# Mutating a nanobody against a Ruminococcus HPr protein

The target is the PTS HPr component phosphorylation site protein from Ruminococcus, or possibly one domain of it: MFSVPVSIKDKKEMIDMFETLAHFPDTVMMLRNGDNTVDAHSLMGFFTIDEKMPIELLLESEPDDNLKQAISKFAFVNA

The starting nanobody, numbered sequentially rather than by an antibody scheme, is: EVQLVESGGGLVEAGGSLRLSCVASGLTSSILAMAWFRQVPGQEREFVSHIQVVGGRTYYADSVKGRFTISRDNAKNAMYLQMNELKPDDTAVYYCAALTELVKRFSDPENYGFWGQGTQVTVSS

This is the structural model for those sequences.
Amino acid sequence: MFSVPVSIKDKKEMIDMFETLAHFPDTVMMLRNGDNTVDAHSLMGFFTIDEKMPIELLLESEPDDNLKQAISKFAFVNA
Amino acid sequence: EVQLVESGGGLVEAGGSLRLSCVASGLTSSILAMAWFRQVPGQEREFVSHIQVVGGRTYYADSVKGRFTISRDNAKNAMYLQMNELKPDDTAVYYCAALTELVKRFSDPENYGFWGQGTQVTVSS
Repeated sequence: MFSVPVSIKDKKEMIDMFETLAHFPDTVMMLRNGDNTVDAHSLMGFFTIDEKMPIELLLESEPDDNLKQAISKFAFVNA
Repeated sequence: EVQLVESGGGLVEAGGSLRLSCVASGLTSSILAMAWFRQVPGQEREFVSHIQVVGGRTYYADSVKGRFTISRDNAKNAMYLQMNELKPDDTAVYYCAALTELVKRFSDPENYGFWGQGTQVTVSS
């Protein structure tokens, strides 16, 4: 299991993340938001995310270059 | 596979300004983010600023926030650090660094795979 902390500032960025991840429909991805874990491909699941709490993208394995590039704009939260 | 070259360092009086540049070459499509670190002899490299290639999100160390501005020109594969209100404590060798992997801590220099040779900034009082 590979975990990527993500930084989402508002609902607009949340939608951008959903649309970005939708380009990778065959990749199993989950979002963990406190005690809440949802399928990253589920729009209904995205509506349950509280962007004021930490968000983690969970992957089965390390992302390939295409996925890395796509999600990099949401990554890098720990400064 | 990625080469970084810094420029723009020099000697400046306290309260003055400098602009650092970093030009990336080689396999630049693999770069996810770029950063500035600085180092005083005998000390560990200190995080200064970070900019993401996609989305352009920026981060700053508390010690430079409000005085330094990082920016990037995608067409030139160039990154800049505008340093205003310089203080003697800003005296250091400034390094350009590039990230090609997703990491949890972008402020940790061990996570950066590619580095420039550094440019000296000296701030006199």

All structures here are computer models, and every effect on binding is predicted from them rather than measured.

Mutant 1. S30Y+R57K+T100W+L102Y is disfavored by the calculation. In the starting nanobody, Arg57 of CDR2 forms a salt bridge with target Glu13 and hydrogen-bonds to target Ser7, while Leu102 of CDR3 nestles among target Val4, Lys68, Ile71 and Ser72. Binder Ser30 and Thr100 only graze the surface. The mutant cannot be placed reliably. Three larger aromatic side chains may crowd the interface, but no single mutation can be blamed, and the starting design remains the current lead.

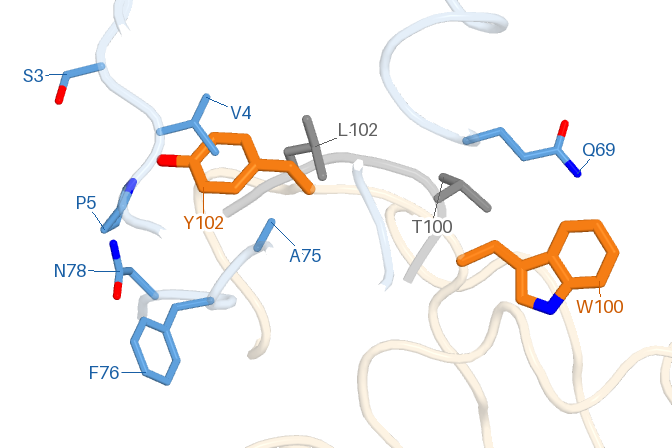
L102Y and T100W near target Val4, Pro5, Gln69 and Phe76, with old side chains in gray, new ones in orange and target residues in blue. In every panel, a dashed line is a polar contact in that particular model; the text goes by what most predictions agree on, which may be fewer bonds.

Mutant 2. R105I is predicted to be harmful. The binder's Arg105, in CDR3, has only a glancing contact with target Asn78, yet the isoleucine version yields no dependable binding arrangement. So small a contact does not explain the result, and the mutation is dropped.

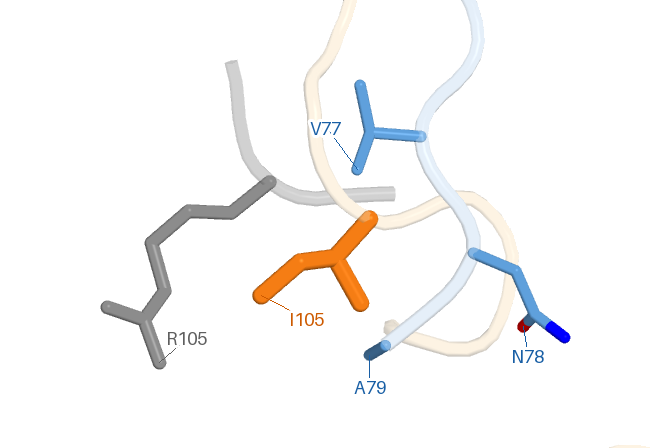
R105I beside target Val77, Asn78 and Ala79.

Mutant 3. With I31A+L32Y+V54Y+K104S, the modelled interface deteriorates. Binder Leu32, in CDR1, originally lies against target Gln69, Ser72 and Phe76. Binder Val54 meets target Lys73, binder Lys104 meets target Pro5, and binder Ile31 just brushes target Gln69. The mutant's position is uncertain. Two tyrosines may be too bulky for sites that held aliphatic side chains, though the four mutations cannot be separated. None is kept.

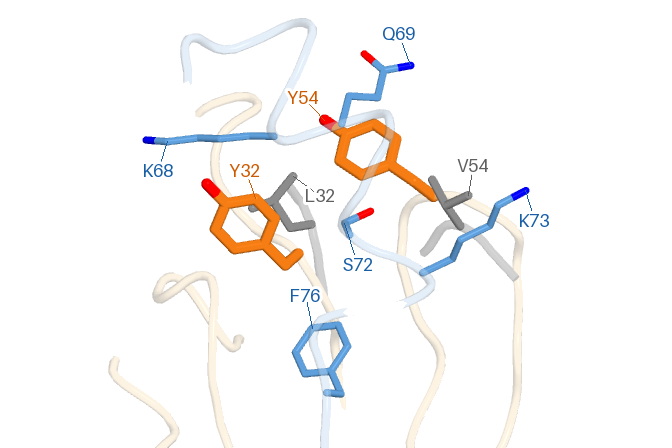
L32Y and V54Y with target Gln69, Ser72, Lys73 and Phe76.

Mutant 4. Q52N+V54A+K104P+F106V is favored by the calculation and becomes the current lead. In CDR2, the shorter Asn52 gives up glutamine's contact with target Lys73 but hydrogen-bonds to the target backbone at Ser72 as well as Ala75. Binder Ala54 still reaches target Lys73. In CDR3, Val106 keeps phenylalanine's contact with target Phe76 but not with Asn78, and Pro104 sits more loosely against target Pro5 than lysine did. Binder Arg57 also gains side-chain contact and a backbone hydrogen bond with target Phe74. Smaller side chains may let the loops settle closer, but the credit belongs to the set.

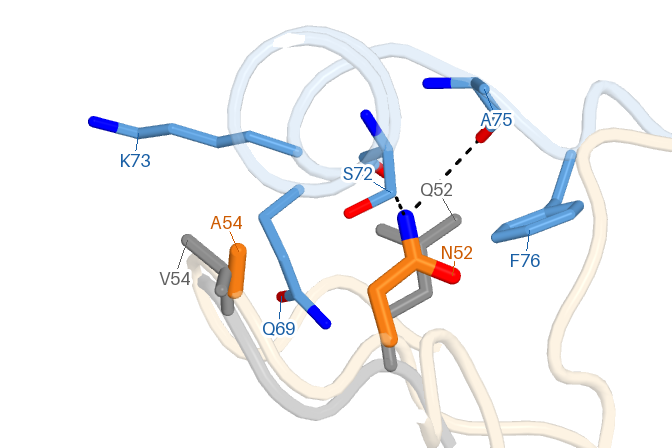
Q52N and V54A with target Ser72, Lys73, Ala75 and Phe76.

Mutant 5. R57H is predicted to be severely damaging. Binder Arg57 links target Ser7, Glu13 and Phe74, despite the like charge of target Lys9 nearby. With histidine, the model finds no convincing placement. This shorter, mostly neutral side chain probably cannot sustain the salt bridge and hydrogen bonds, so arginine stays.

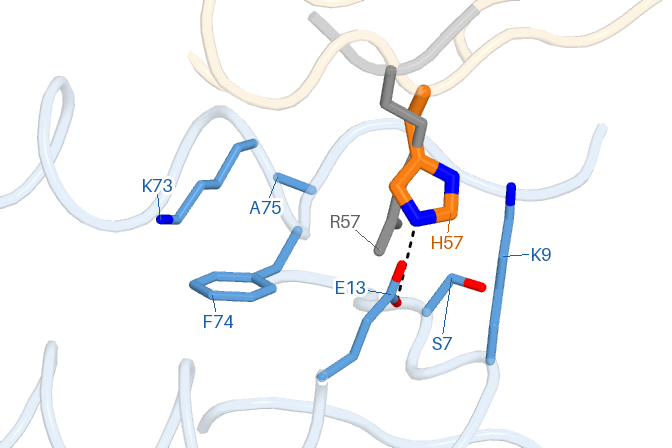
R57H among target Ser7, Lys9, Glu13 and Phe74.

Mutant 6. The calculation strongly disfavors N52D. Binder Asn52 hydrogen-bonds to the backbone of target Ser72 and Ala75 and touches Phe76, whereas the aspartate mutant has no well-defined position. Aspartate is almost the same shape but lacks the amide hydrogen-bond donor, and it probably sets a negative charge against backbone carbonyl oxygens. The current lead is unchanged.

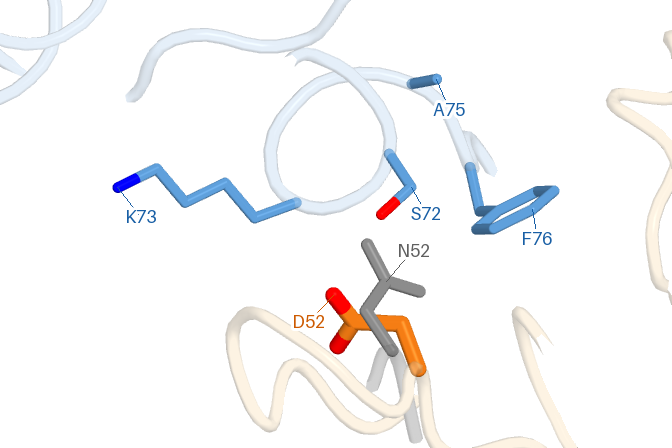
N52D next to target Ser72, Ala75 and Phe76.

Mutant 7. L32I makes the modelled interface deteriorate and is set aside. Both side chains touch target Lys68, Gln69, Ser72 and Phe76. Elsewhere, the backbone of binder Thr100 gains a hydrogen bond to target Lys68, while binder Arg57 loses its packing against target Phe74. The local contacts do not explain the decline, though isoleucine's branch near the backbone may fit less comfortably.

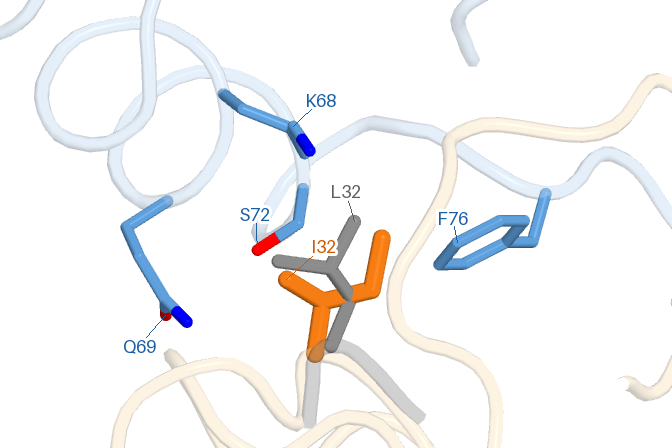
L32I against target Lys68, Gln69, Ser72 and Phe76.

Mutant 8. S30K+N52P+R57K+Y59N is predicted to be tolerated, with no real gain, so the current lead stands. Binder Pro52 still touches target Phe76 but lacks asparagine's hydrogen bonds. Binder Lys57 loses arginine's whole network and merely skims target Val77, and binder Ala54 parts from target Lys73. In exchange, binder Lys30 forms a salt bridge with target Asp65, binder Asn59 meets target Ala79 more closely than tyrosine did, and the backbone of binder Pro104 hydrogen-bonds to target Asn78. The gains appear to offset the losses, so Asn52 and Arg57 are replaceable in at least this combination.

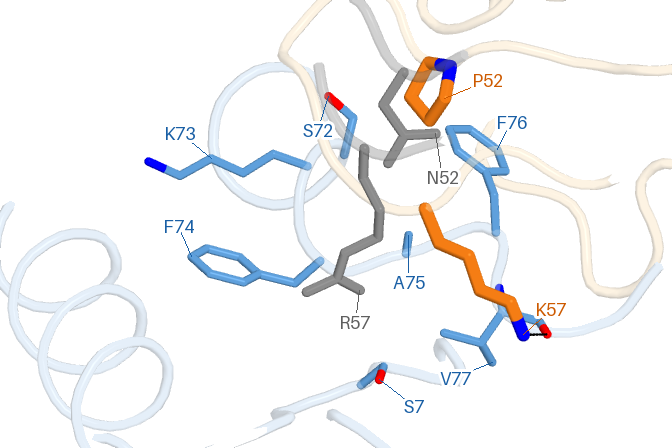
R57K and N52P with target Ser7, Ser72, Phe74, Phe76 and Val77.

Mutant 9. A54D is predicted to be harmful and is not adopted. Binder Ala54 rests against target Lys73, but aspartate makes only faint contact with it and forms no salt bridge. An opposite charge nearby is evidently not enough, and a small nonpolar group may suit the hydrocarbon part of the lysine better.

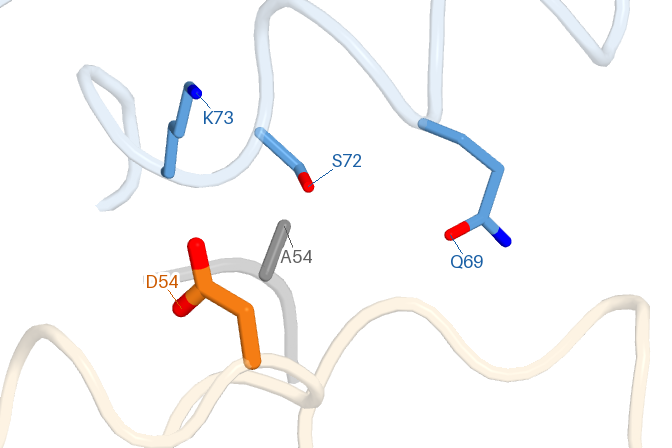
A54D beside target Gln69, Ser72 and Lys73.

Mutant 10. Under R57M, the modelled interface deteriorates sharply, and the binder's location becomes unclear. Methionine is long and flexible, but it cannot reproduce arginine's salt bridge to target Glu13 or donate hydrogen bonds to target Ser7 and Phe74. Together with the histidine result, this suggests that those polar contacts are costly to remove without compensation. Arg57 is retained.

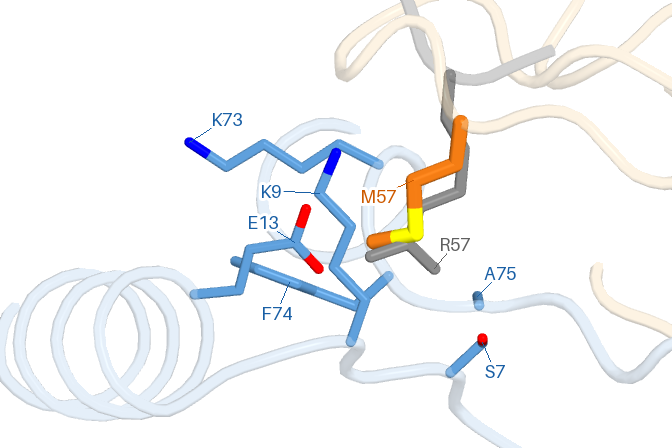
R57M among target Ser7, Lys9, Glu13 and Phe74.

Mutant 11. N52K is disfavored by the calculation and discarded. No trustworthy complex emerges once binder Asn52 is replaced. Lysine can donate hydrogen bonds, but it is probably too long for the space beside target Ser72 and Ala75, and it brings a positive charge near target Lys73. Neither charge has suited this position.

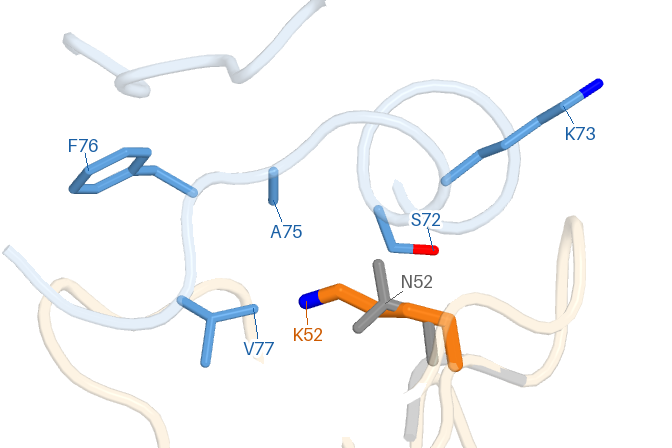
N52K next to target Ser72, Lys73, Ala75 and Phe76.

Mutant 12. A54W is predicted to be highly damaging. Where the binder's alanine sits against target Lys73, tryptophan leaves the model without a credible fit. The likely reason is too little room for a large double ring against this target helix. Ala54 stays.

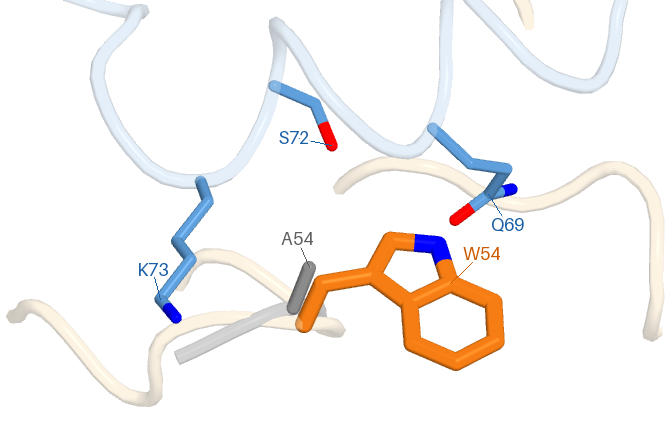
A54W laid onto the earlier design's pose, beside target Gln69, Ser72 and Lys73.

Mutant 13. N52K+A54V+V106P+D108R is strongly disfavored and is not carried forward. It alters binder residues that contact target Ser72, Lys73, Ala75 and Phe76, and reverses the charge of binder Asp108, which has no lasting target contact. The resulting complex is poorly defined. N52K is already unfavorable alone, and proline at 106 may further distort CDR3, but the individual shares are unknown.

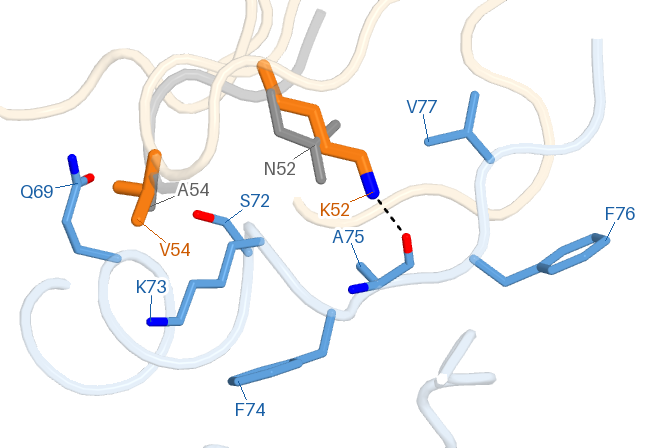
N52K and A54V with target Ser72, Lys73, Ala75 and Phe76.

Mutant 14. R105Y is predicted to be highly advantageous and gives the new current lead. Binder Arg105 has no consistent contact at this stage, whereas tyrosine lies against target Asn78. The gain comes even though binder Asn52 loses contact with target Phe76 and binder Arg57 loses its hydrogen bonds to the backbone of target Ser7 and Phe74. A flat ring may cover the end of the target chain better than a flexible arginine. Isoleucine was unfavorable here in the starting design, so hydrophobicity alone is probably insufficient.

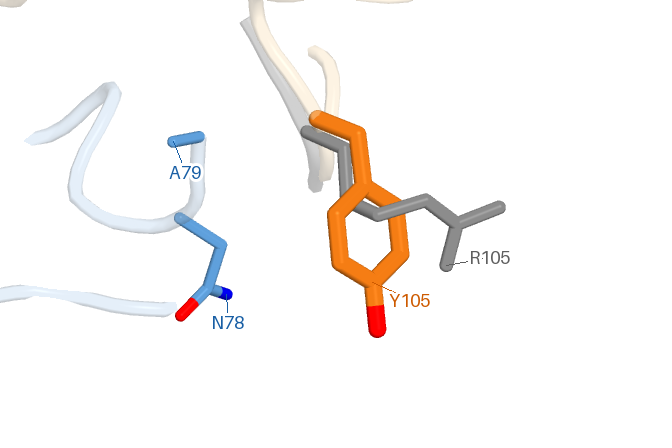
R105Y beside target Asn78 and Ala79.

Mutant 15. The calculation disfavors G55M. Binder Gly55 hardly meets target Lys73, while methionine reaches target Glu13, Lys73 and Phe74. Contacts also shift farther away: binder Tyr59 loses its hydrogen bond to the backbone of target Val77 and moves from target Ala79 to Asn78, binder Tyr105 moves the opposite way, and binder Val106 picks up target Asn78. The added contacts may not repay this rearrangement or the loss of glycine's backbone freedom, and Gly55 is kept.

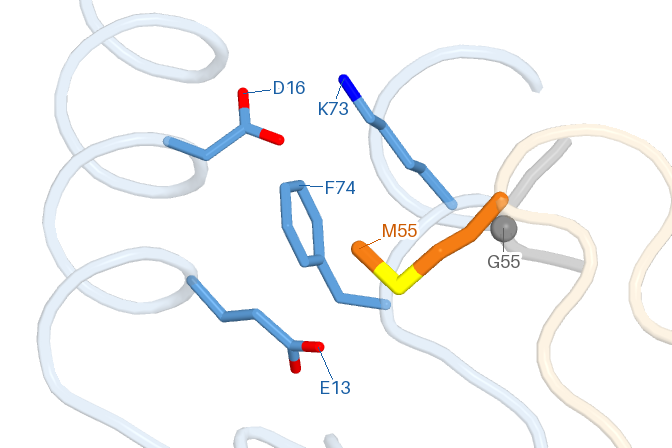
G55M with target Glu13, Asp16, Lys73 and Phe74.

Mutant 16. S29F is predicted to be very harmful. Binder Ser29, in CDR1, hydrogen-bonds to target Gln69 through its backbone, and the phenylalanine mutant cannot be positioned with any certainty. Phenylalanine has the same backbone atoms, so the ring probably interferes by crowding the site or reshaping the loop. Serine remains.

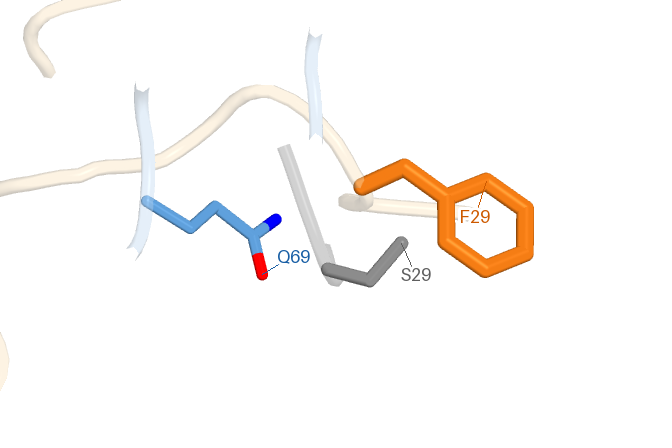
S29F laid onto the earlier design's pose, near target Gln69.

Mutant 17. With L32H, the modelled interface deteriorates markedly, and the current lead is retained. Binder Leu32 fits among target Lys68, Gln69, Ser72 and Phe76, but histidine gives no reliable arrangement. A rigid, polar ring is probably a poor substitute beside Phe76. Since isoleucine also fares worse, both leucine's shape and its nonpolar character seem to matter.

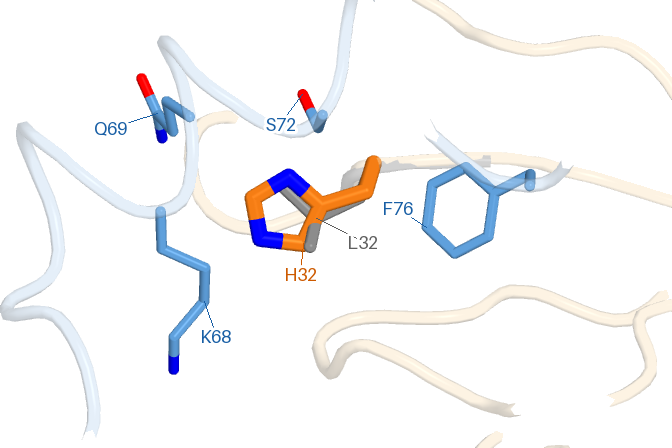
L32H laid onto the earlier design's pose, among target Lys68, Gln69, Ser72 and Phe76.

Mutant 18. Y105D is predicted to be severely damaging, so tyrosine stays. Aspartate keeps only a trace of the contact with target Asn78. Binder Val106 loses its backbone-to-backbone hydrogen bond with that residue, and binder Tyr59 loses both its packing and its hydrogen bond with target Val77. New contacts from binder Asn52 and Leu102 to target Phe76, and from binder Arg57 to the backbone of target Ser7, do not make up for this. The ring at 105 appears to help hold the target's tail against the binder.

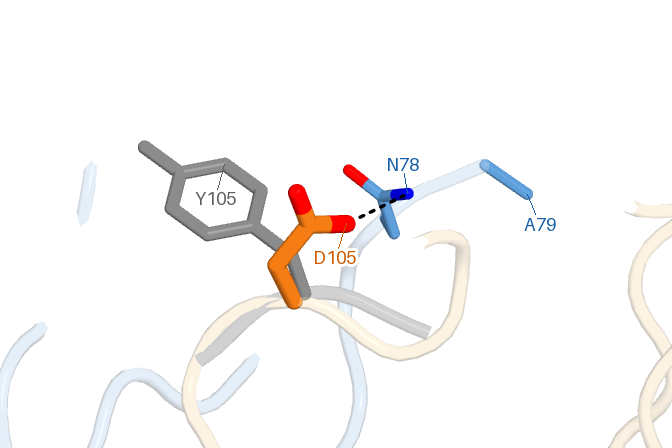
Y105D beside target Asn78 and Ala79.

Mutant 19. Y59L is predicted to be helpful and becomes the current lead. Binder Tyr59, in CDR2, hydrogen-bonds to the backbone of target Phe76 and Val77 and touches Val77 and Ala79. Leucine keeps only the nonpolar contact with Val77, but binder Tyr105 and Ser107 now both meet target Ala79. The smaller side chain may free the tail to settle against CDR3, which would outweigh the lost hydrogen bonds.

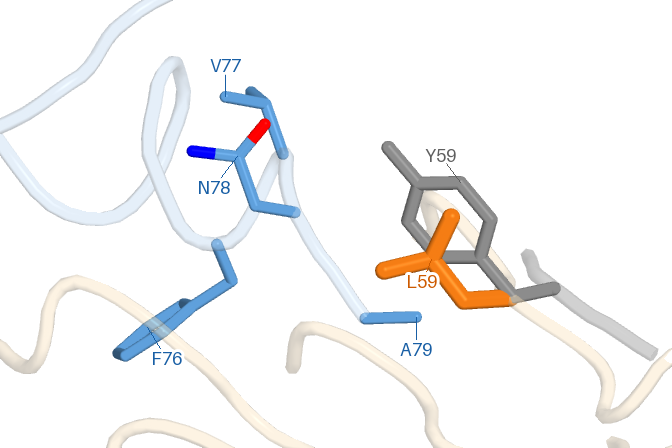
Y59L with target Phe76, Val77, Asn78 and Ala79.

The best design overall carries Q52N+V54A+Y59L+K104P+R105Y+F106V. It has a confidently modelled interface and is strongly favored over the starting nanobody by the calculation.

Its sequence is: EVQLVESGGGLVEAGGSLRLSCVASGLTSSILAMAWFRQVPGQEREFVSHINVAGGRTLYADSVKGRFTISRDNAKNAMYLQMNELKPDDTAVYYCAALTELVPYVSDPENYGFWGQGTQVTVSS

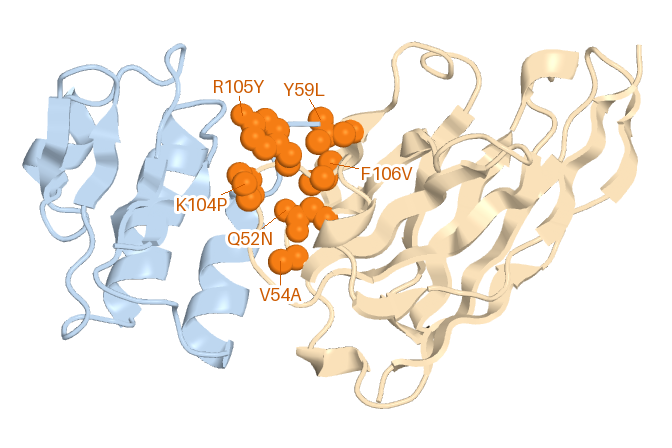
The whole final complex, with the target in pale blue, the binder in pale orange and the side chains that differ from the start as orange spheres.

For this target, the predictions favor a binder that surrounds Phe76 with compact, mostly nonpolar side chains. Binder Leu32, Ala33, His50, Asn52, Leu99, Val103 and Val106 all contribute, and leucine is the preferred residue among those tried at 32. Nearby, binder Leu102 covers target Phe2, Val4, Lys68, Ile71 and Ser72, and binder Glu101 forms a salt bridge with target Lys68, although neither position is tested alone.

Along the target helix that runs from Lys68 to Phe74, the calculation prefers small binder residues: Ser29, Ala54, Gly55 and a neutral Asn52 that hydrogen-bonds to the backbone. Binder position 57 is best served by arginine, which reaches target Glu13, Ser7 and Phe74. At the target's tail, from Val77 to Ala79, the predictions favor tyrosine at binder position 105 and leucine at 59, with the backbone of binder Pro104 and Val106 hydrogen-bonding to target Asn78.

The changes predicted to be harmful are large side chains at binder positions 29, 54 and 55, histidine or isoleucine at 32, either charge at 52, aspartate at 54 or 105, and uncompensated loss of the polar contacts at 57. In these models, a good fit around Phe76 and the tail appears to matter more than simply adding contacts.